# Side-chain substitutions in a minibinder against a GNAT family acetyltransferase

An arginine projects from the first helix of the target, a GNAT family acetyltransferase from Morganellaceae, offering a binder both a positive charge and a long stem to pack against. The site around it takes in the target's N-terminus and a patch formed by strands and another helix.

Target sequence: MNIPLYYLRHYQSIEKTFWTSICEHSIQIAQHTICYLTPLDSPAFNFIYLQPESTIHTFMQAHNLFVAQKKNHTLVIPEEMLPQIVEEAEALNYKRDSVTTAMALSLDEQREVALPDHQIDIVLANHDLSLWAKPLVSAFYLSDEHDQVINEYVRYHEDALQQGAPQFHLVLLVDGEPATSMTVTIEGQLARFDDIGTEPSHQGKGYASQLINYALAFCRQQGVEHCFLDASEAGFDLYKKFGFEPLFRYINYVWCK

Starting minibinder, 90 residues: MSEEKKRLMALAEILEAEIDALEAESAKLEEPIGPLSIELFLASLNGRDTPEYKRVKRQLEAAQAIYNANRAKVEAVLDKYYRTLKKIMA

Here is the predicted structure of the unmutated complex.
């Protein structure tokens, strides 16, 4: 019985589709180690993704590439691989940062998806990503540098759309103001949710739940049978309520010059 | 066990063998993609309009297209396998 393998393969496929579309470079080191690089020197947008089949050797190749390019980055480690890699990563000054949970939801079970309230508008903002970016800027307030980071992230998504990337930028508006945003990537029968952020003044009002419900209904209309996402620790319980089930965890480590 | 379940279990074994064969082919088709991806990145450091960058990009796209065609077959068989397993468990 290989239902976990079925989900893992599809999760990896749509994850690669998302990052490849928005990164400047996607570099497949050997078969199981993938690097994603952008022009931005931030660990939020440059990655080494490992898979369980990755080795110390392929990790070191990726690490040396990023060091040679002077790129701050995040090392994304499947939890089951952590014992094989953690001592070397820490010796190279990687610092533990976060845990994310890869999750899946099957839509082929005829799950009902609630419709949004009539007083709330949900729009496709592909023609104007500034609407989509507004809740994300507010959700990630850390310093003045974050305006530059979000503006570059918007440009990456604009470039991806111009190149035909299969992404849909959804925004929930409350009285015409952007309150919650998300990105939906669709490829065949697969979808992936990213960039889910709610304006702080609108948090706790169910708007993220309403946007996710809309996105699930939208995905069913598009013929999607399986949805995926990476849950932060804070978001995990929300996605469980929608019926997303955990597949595995990533342990994320940050490297800065 | 019903005749329908016996039939479905036999089908699942056939699909599992087909997946294994396609995955073995996938591994072989993937072999050039890593080296070409690294070469393309290094070439890109001198600009994306150079003859070297364009040549490596064409080689990578050709290898990727062959690999993607095989992955589409894998996905189709995986979908049949998943549906077969759900019927067995119903």
């Amino acid at each position: 019985m290989n239902i976990p393998l079925y989900y893992l393969r599809h999760y990896q496929s749509i994850e690669k589709t998302f990052w490849t579309s928005i990164c400047e470079h996607s570099i497949q080191i050997a078969q199981h180690t993938i690097c994603y690089l952008t022009p931005l020197d931030s660990p939020a947008f440059n990655f080494i993704y490992l898979q369980p089949e990755s080795t110390i050797h392929t990790f070191m190749q990726a690490h040396n590439l990023f060091v040679a390019q002077k790129k701050n980055h995040t090392l994304v480690i499947p939890e089951e691989m952590l014992p094989q890699i953690v001592e070397e990563a820490e010796a190279l000054n990687y610092k533990r940062d976060s845990v994310t949970t890869a999750m899946a939801l099957s839509l082929d079970e005829q799950r009902e998806v609630a419709l949004p309230d009539h007083q709330i508008d949900i729009v496709l903002a592909n023609h104007d990503l500034s609407l989509w970016a507004k809740p994300l800027v507010s959700a990630f307030y850390l310093s003045d540098e974050h305006d530059q980071v979000i503006n570059e992230y918007v440009r990456y998504h604009e470039d991806a759309l111009q190149q035909g990337a299969p992404q849909f930028h959804l925004v929930l508006l409350v009285d015409g103001e952007p309150a919650t945003s998300m990105t939906v990537t669709i490829e065949g029968q697969l979808a992936r949710f990213d960039d889910i952020g709610t304006e702080p003044s609108h948090q706790g009002k169910g708007y993220a739940s309403q946007l996710i419900n809309y996105a699930l209904a939208f995905c069913r209309q598009q013929g999607v049978e399986h949805c995926f996402l990476d849950a932060s620790e804070a978001g995990f319980d929300l996605y469980k309520k929608f019926g997303f089930e955990p597949l595995f965890r990533y342990i994320n480590y940050v490297w800065c010059k | 066990m019903s005749e329908e379940k016996k039939r479905l279990m036999a089908l699942a074994e056939i699909l599992e063998a087909e997946i294994d064969a396609l995955e073995a082919e996938s591994a072989k088709l993937e072999e050039p993609i890593g080296p070409l991806s690294i070469e393309l990145f290094l070439a890109s450091l001198n600009g994306r309009d150079t003859p070297e960058y364009k040549r490596v990009k064409r080689q990578l796209e050709a290898a990727q297209a062959i690999y993607n065609a095989n992955r589409a077959k894998v996905e189709a068989v995986l979908d049949k396998y998943y549906r077969t397993l759900k019927k067995i468990m119903a």

All structures here, and all judgments of whether binding rises, falls or holds, are computed rather than measured.

In the starting model, binder Glu23 forms a salt bridge with that arginine, target Arg9. The binder's helix 1 continues across the strands, while helix 2 lies against the target's first helix. Each design makes one substitution in the reference, the best design so far, which is initially the starting sequence.

## Design 1: Tyr82Val

Binder Tyr82, on helix 2, rests against target Tyr6 and His226 and hydrogen bonds to Tyr7 and Ser106. With valine, predicted affinity decreases, and the reference stands. The binder cannot be placed reliably, so its new contacts are unknown, but valine probably lacks the reach this position needs.

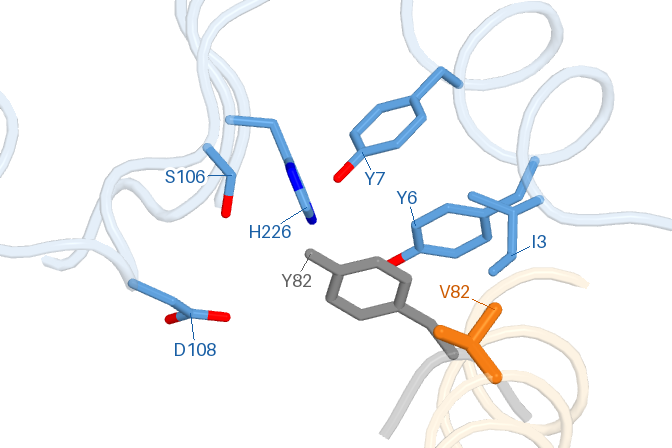
Tyr82Val, with the old side chain in gray, the new one in orange, and target residues including Tyr6, Tyr7, Ser106 and His226 in blue. These views use one predicted model apiece and draw its polar contacts as dashes; the text follows the consensus of the predictions, so the two can differ.

## Design 2: Arg83Tyr

The neighboring binder residue, Arg83, has no lasting contact with the target. Predicted binding is essentially unchanged by tyrosine, so arginine stays. Tyrosine finds no partner either, which may explain the tie, although binder Ser37 gains a hydrogen bond to the backbone of target Gln28.

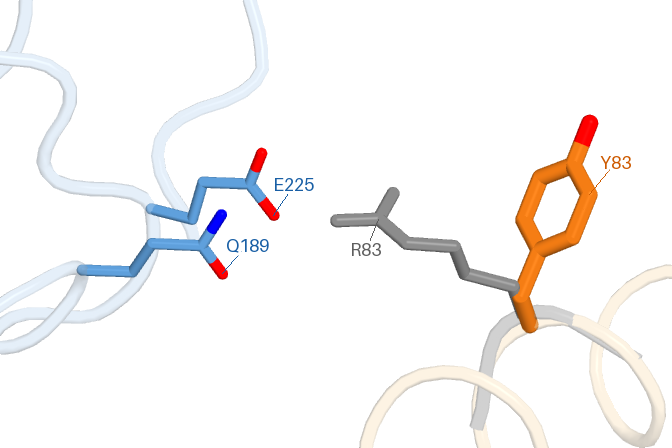
Arg83Tyr, shown with target Gln189 and Glu225.

## Design 3: Phe41Val

On helix 1, binder Phe41 nestles among target His25, Ile27, Leu37, Leu65 and Gln69. The predicted effect of valine is negative, and it is dropped. No dependable pose emerges, but a small branched side chain would plausibly leave this largely hydrophobic patch underfilled.

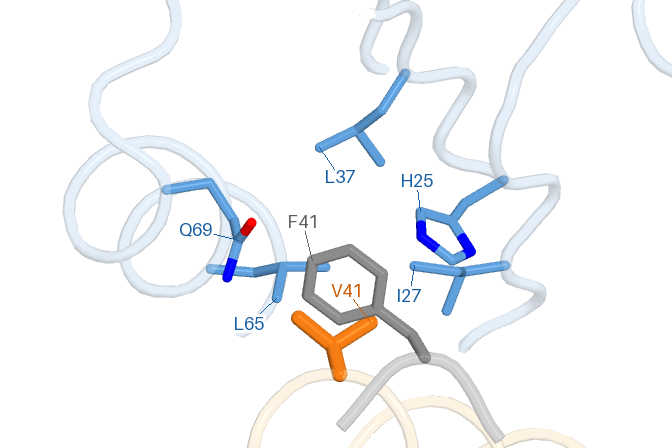
Phe41Val, shown with target His25, Ile27, Leu37, Leu65 and Gln69.

## Design 4: Phe41His

Histidine now replaces binder Phe41 in the same patch. Predicted affinity is lower, so phenylalanine remains. The pose is again uncertain. Histidine is aromatic but smaller and more polar, so together with valine it suggests that this position needs both bulk and hydrophobicity.

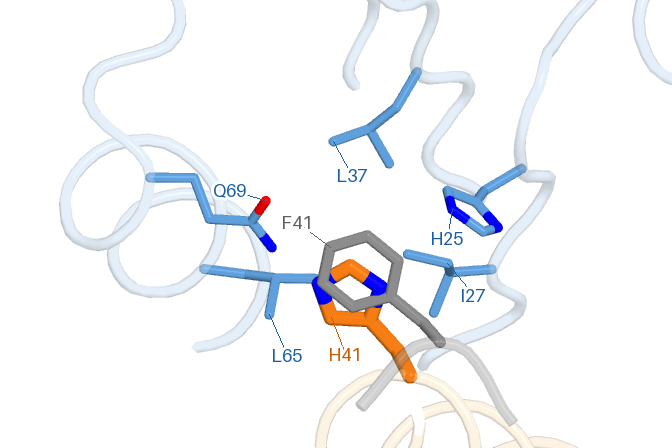
Phe41His, shown with target His25, Ile27, Leu37, Leu65 and Gln69.

## Design 5: Tyr81Trp

Binder Tyr81, on helix 2, only grazes target Met1 and Asn2. With tryptophan, predicted affinity increases greatly, and this design becomes the reference.

Trp81 lies against target Met1, Asn2, Ile3 and Tyr6, and its broader ring probably buries more of the N-terminus. Elsewhere, binder Leu78 reaches target Met1, and binder Ser37 and Asp79 hydrogen bond to the target's Gln28 backbone and His10, respectively. Binder Ile38 loses contact with target Ile29.

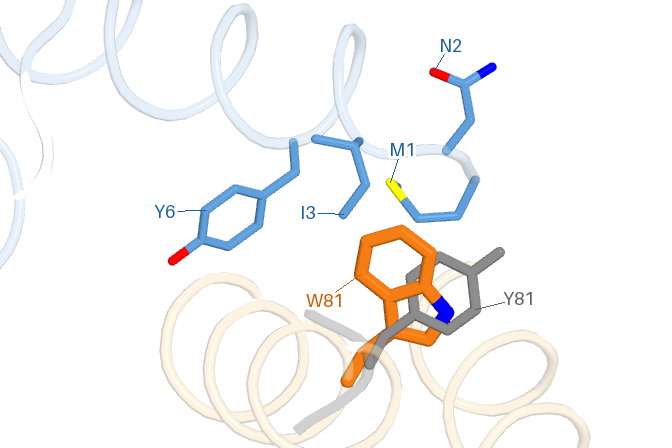
Tyr81Trp, shown with target Met1, Asn2, Ile3 and Tyr6.

## Design 6: Arg48Glu

Arg48, in the binder's loop, leans on target Glu24, forms a salt bridge with it and hydrogen bonds to His25. Predicted binding is reduced by glutamate, which is not kept. Glu48 merely brushes His25, while binder Leu78 gains contact with target Arg9. The likely cost is trading a salt bridge for a like charge near Glu24.

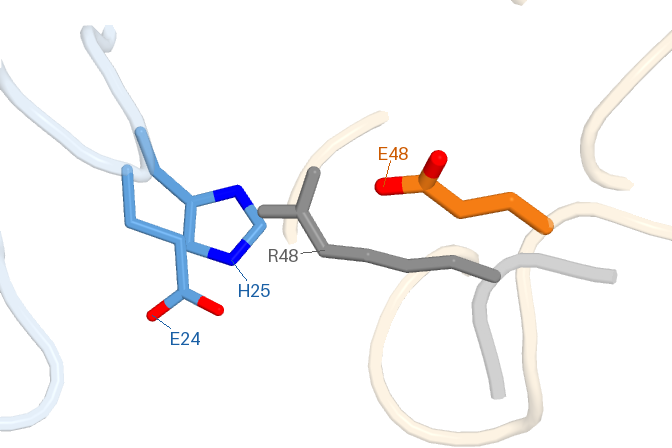
Arg48Glu, shown with target Glu24 and His25.

## Design 7: Glu75Asn

Binder Glu75, on helix 2, touches target His10 and hydrogen bonds to Ser13. Asparagine leaves predicted affinity about level, and the reference holds. Asn75 keeps the His10 contact but not the hydrogen bond, and binder Arg71 no longer sits near the like-charged target Arg9. These changes may be minor, or they may cancel.

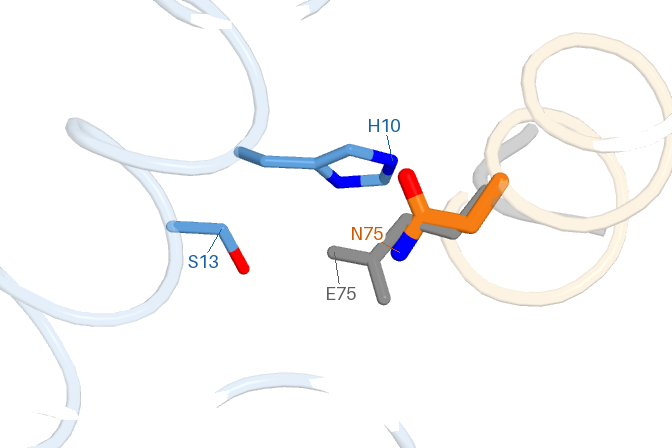
Glu75Asn, shown with target His10 and Ser13.

## Design 8: Tyr82Leu

In the current reference, binder Tyr82 contacts target Ile3, Tyr6, Tyr7 and His226, with a hydrogen bond to Tyr7. The leucine design is far inferior by the score and is discarded. Leu82 reaches only Ile3 and Tyr6. As with valine, hydrophobicity alone seems unable to replace a long ring tipped with a hydroxyl.

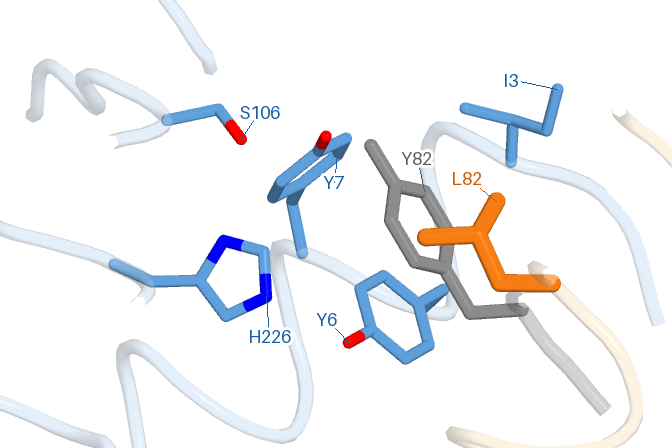
Tyr82Leu, shown with target Ile3, Tyr6, Tyr7, Ser106 and His226.

## Design 9: Leu45His

Binder Leu45, on helix 1, makes glancing contact with target Gln69. Predicted affinity decreases with histidine, so leucine stays. His45 hydrogen bonds to Gln69, and binder Arg71 is no longer close to target Arg9, so the contacts do not explain the loss. An added hydrogen bond need not be a net gain, since polar groups give up water to form it.

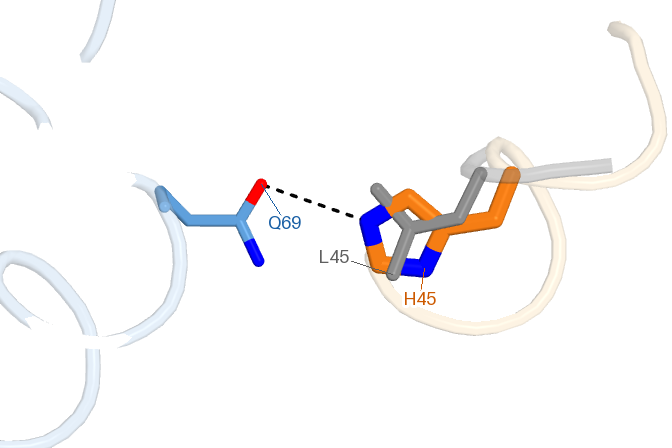
Leu45His, shown with target Gln69.

## Design 10: Glu16Tyr

Binder Glu16, on helix 1, sits against target Met1. The predicted effect of tyrosine is strongly negative, and glutamate is retained. Tyr16 leaves Met1 and just skims target Leu5. Binder Leu78 exchanges target Met1 for Arg9, and binder Trp81 and Leu85 both lose target Ile3. The bulky ring may disturb how the whole N-terminus is seated.

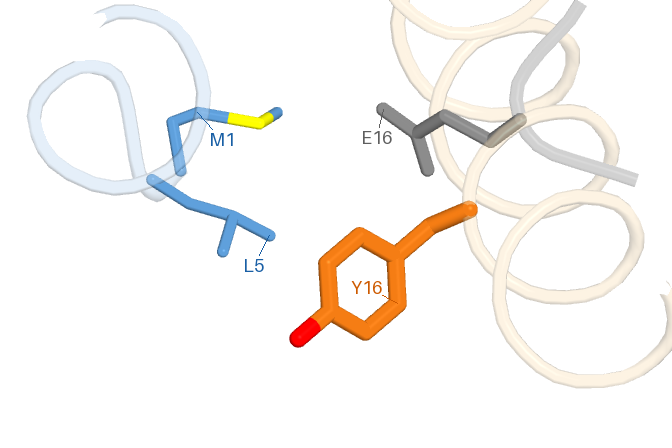
Glu16Tyr, shown with target Met1 and Leu5.

## Design 11: Ile19Tyr

One helical turn along, binder Ile19 also touches target Met1. Predicted affinity is higher with tyrosine, which joins Trp81 in the new reference.

Tyr19 keeps Met1, adds target Leu5 and hydrogen bonds to Arg9, so it probably helps by linking nonpolar surface to a polar partner. Binder Ile33 and Leu78 gain contact with target Gln28 and Arg9, respectively. Binder Ser37 loses its hydrogen bond to Gln28, and Trp81 parts from target Tyr6.

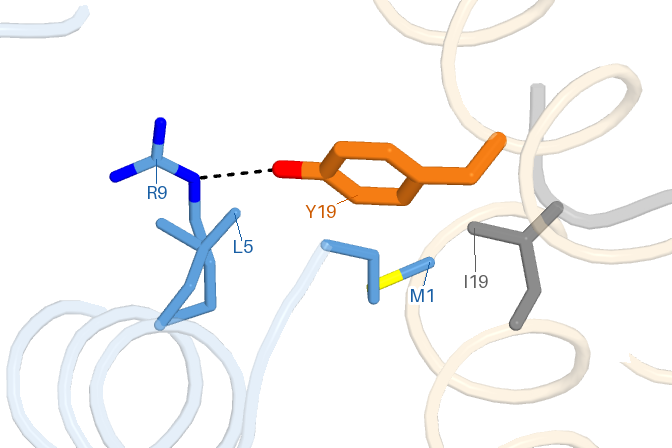
Ile19Tyr, shown with target Met1, Leu5 and Arg9.

## Design 12: Glu75Phe

Binder Glu75 now contacts only target His10. Predicted binding is improved by phenylalanine, and the reference takes it on alongside Tyr19 and Trp81. Phe75 spreads over target Arg9, His10 and Ser13. Flat rings pack well against arginine and histidine, which may explain why phenylalanine helps where the small, polar asparagine makes little difference.

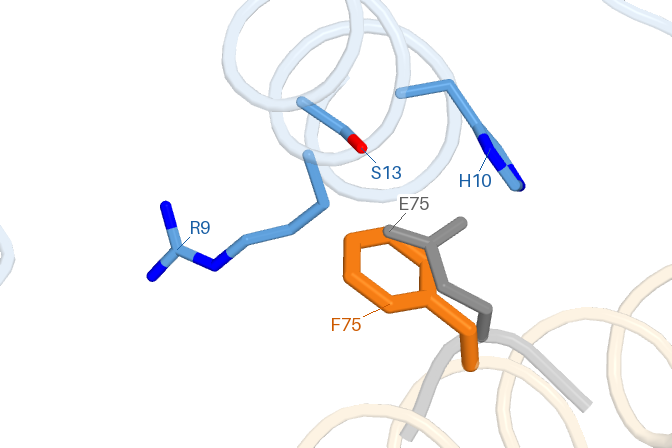
Glu75Phe, shown with target Arg9, His10 and Ser13.

## Design 13: Ile38Val

Binder Ile38, on helix 1, meets target Ile29. The predicted effect of valine is roughly neutral, and isoleucine stays. The shorter Val38 only lightly touches target Ile27 and Ile29, suggesting that close packing here contributes little.

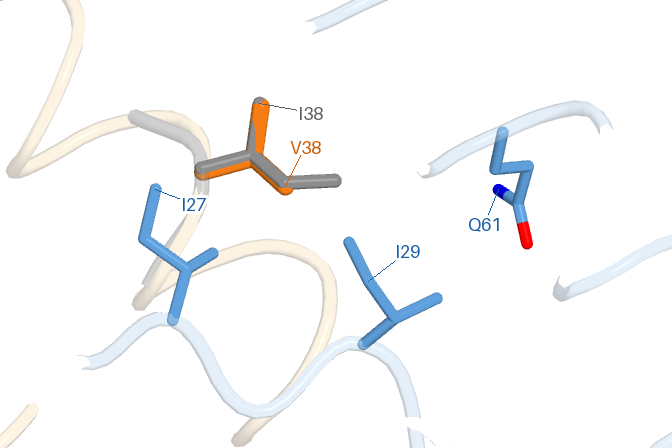
Ile38Val, shown with target Ile27, Ile29 and Gln61.

## Design 14: Leu85Phe

Near the end of helix 2, binder Leu85 rests on target Ile3. The phenylalanine design is comparable by the score and is not adopted. Phe85 also touches only Ile3, so its extra bulk apparently finds nothing more to cover.

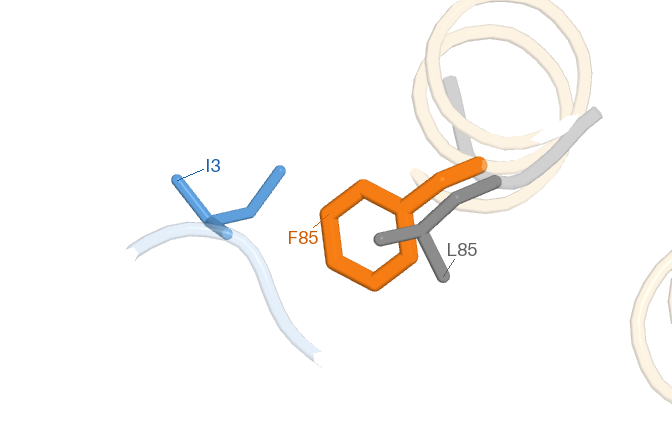
Leu85Phe, shown with target Ile3.

## Design 15: Ala24Glu

Binder Ala24, on helix 1, has no consistent target partner. Predicted affinity hardly moves with glutamate, leaving the reference in place. The new side chain also stays clear of the target, the likely reason for the tie. Binder Arg48 loses its hydrogen bond to target His25 at no evident cost.

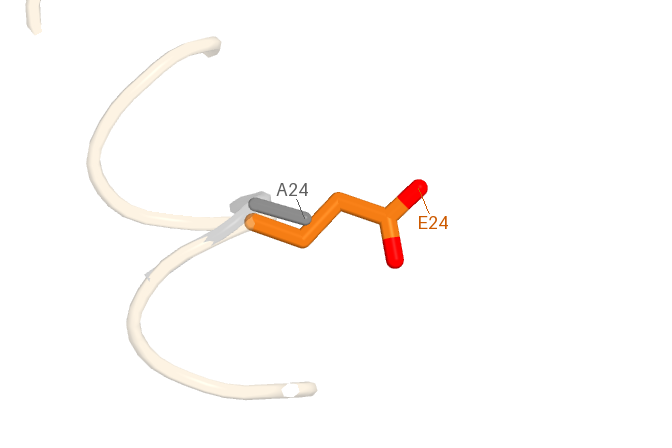
Ala24Glu, with no target residue near enough to be drawn.

## Design 16: Arg48Glu

In this reference, binder Arg48 hydrogen bonds to target His25 and has no salt bridge with target Glu24. Predicted binding is about unchanged by glutamate, and arginine stays. Glu48 scarcely reaches His25, and binder Glu30 loses its hydrogen bond to target Gln28. The contrast with design 6 probably arises because there is now no salt bridge to lose: a substitution's effect depends on its background.

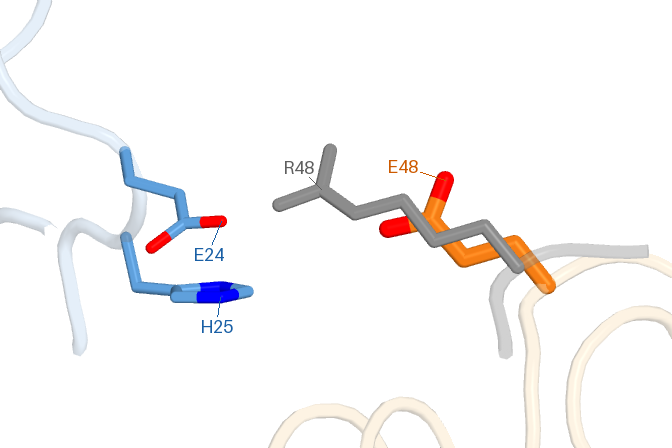
Arg48Glu, shown with target Glu24 and His25.

## What this target wants from a binder

The best design overall is design 12, Ile19Tyr + Glu75Phe + Tyr81Trp. Its interface is confidently modelled, and its predicted affinity is far higher than that of the start.

Final sequence: MSEEKKRLMALAEILEAEYDALEAESAKLEEPIGPLSIELFLASLNGRDTPEYKRVKRQLEAAQAIYNANRAKVFAVLDKWYRTLKKIMA

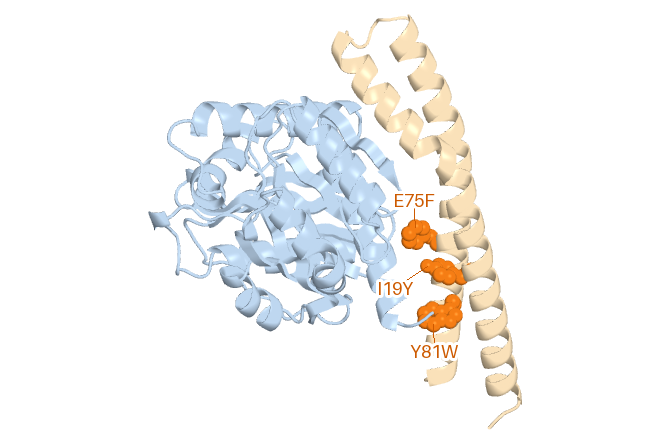
The final complex, with the target in pale blue, the binder in pale orange and the side chains of Ile19Tyr + Glu75Phe + Tyr81Trp as orange spheres.

The predictions favor an interface carried by well-placed aromatic side chains. On binder helix 1, they favor a large nonpolar ring at position 41 for the patch around target Ile27 and Leu37, and tyrosine at 19 to span target Met1, Leu5 and Arg9. On helix 2, they favor phenylalanine at 75 against target Arg9 and His10, tryptophan at 81 over the N-terminus, and tyrosine at 82 to pack against target Tyr6 and hydrogen bond to Tyr7. Binder Glu23 keeps its salt bridge to Arg9, though no design tests its worth.

The predictions disfavor smaller aliphatic residues at binder position 82, valine or histidine at 41, histidine at 45, and a negative charge at 48 when it replaces a salt bridge. Positions 24, 38, 83 and 85 tolerate the substitutions tried without benefiting. Nor is a ring welcome everywhere: tyrosine at 16 sharply lowers predicted affinity. Added bulk is favored where it covers more of the target while leaving the packing around the N-terminus intact.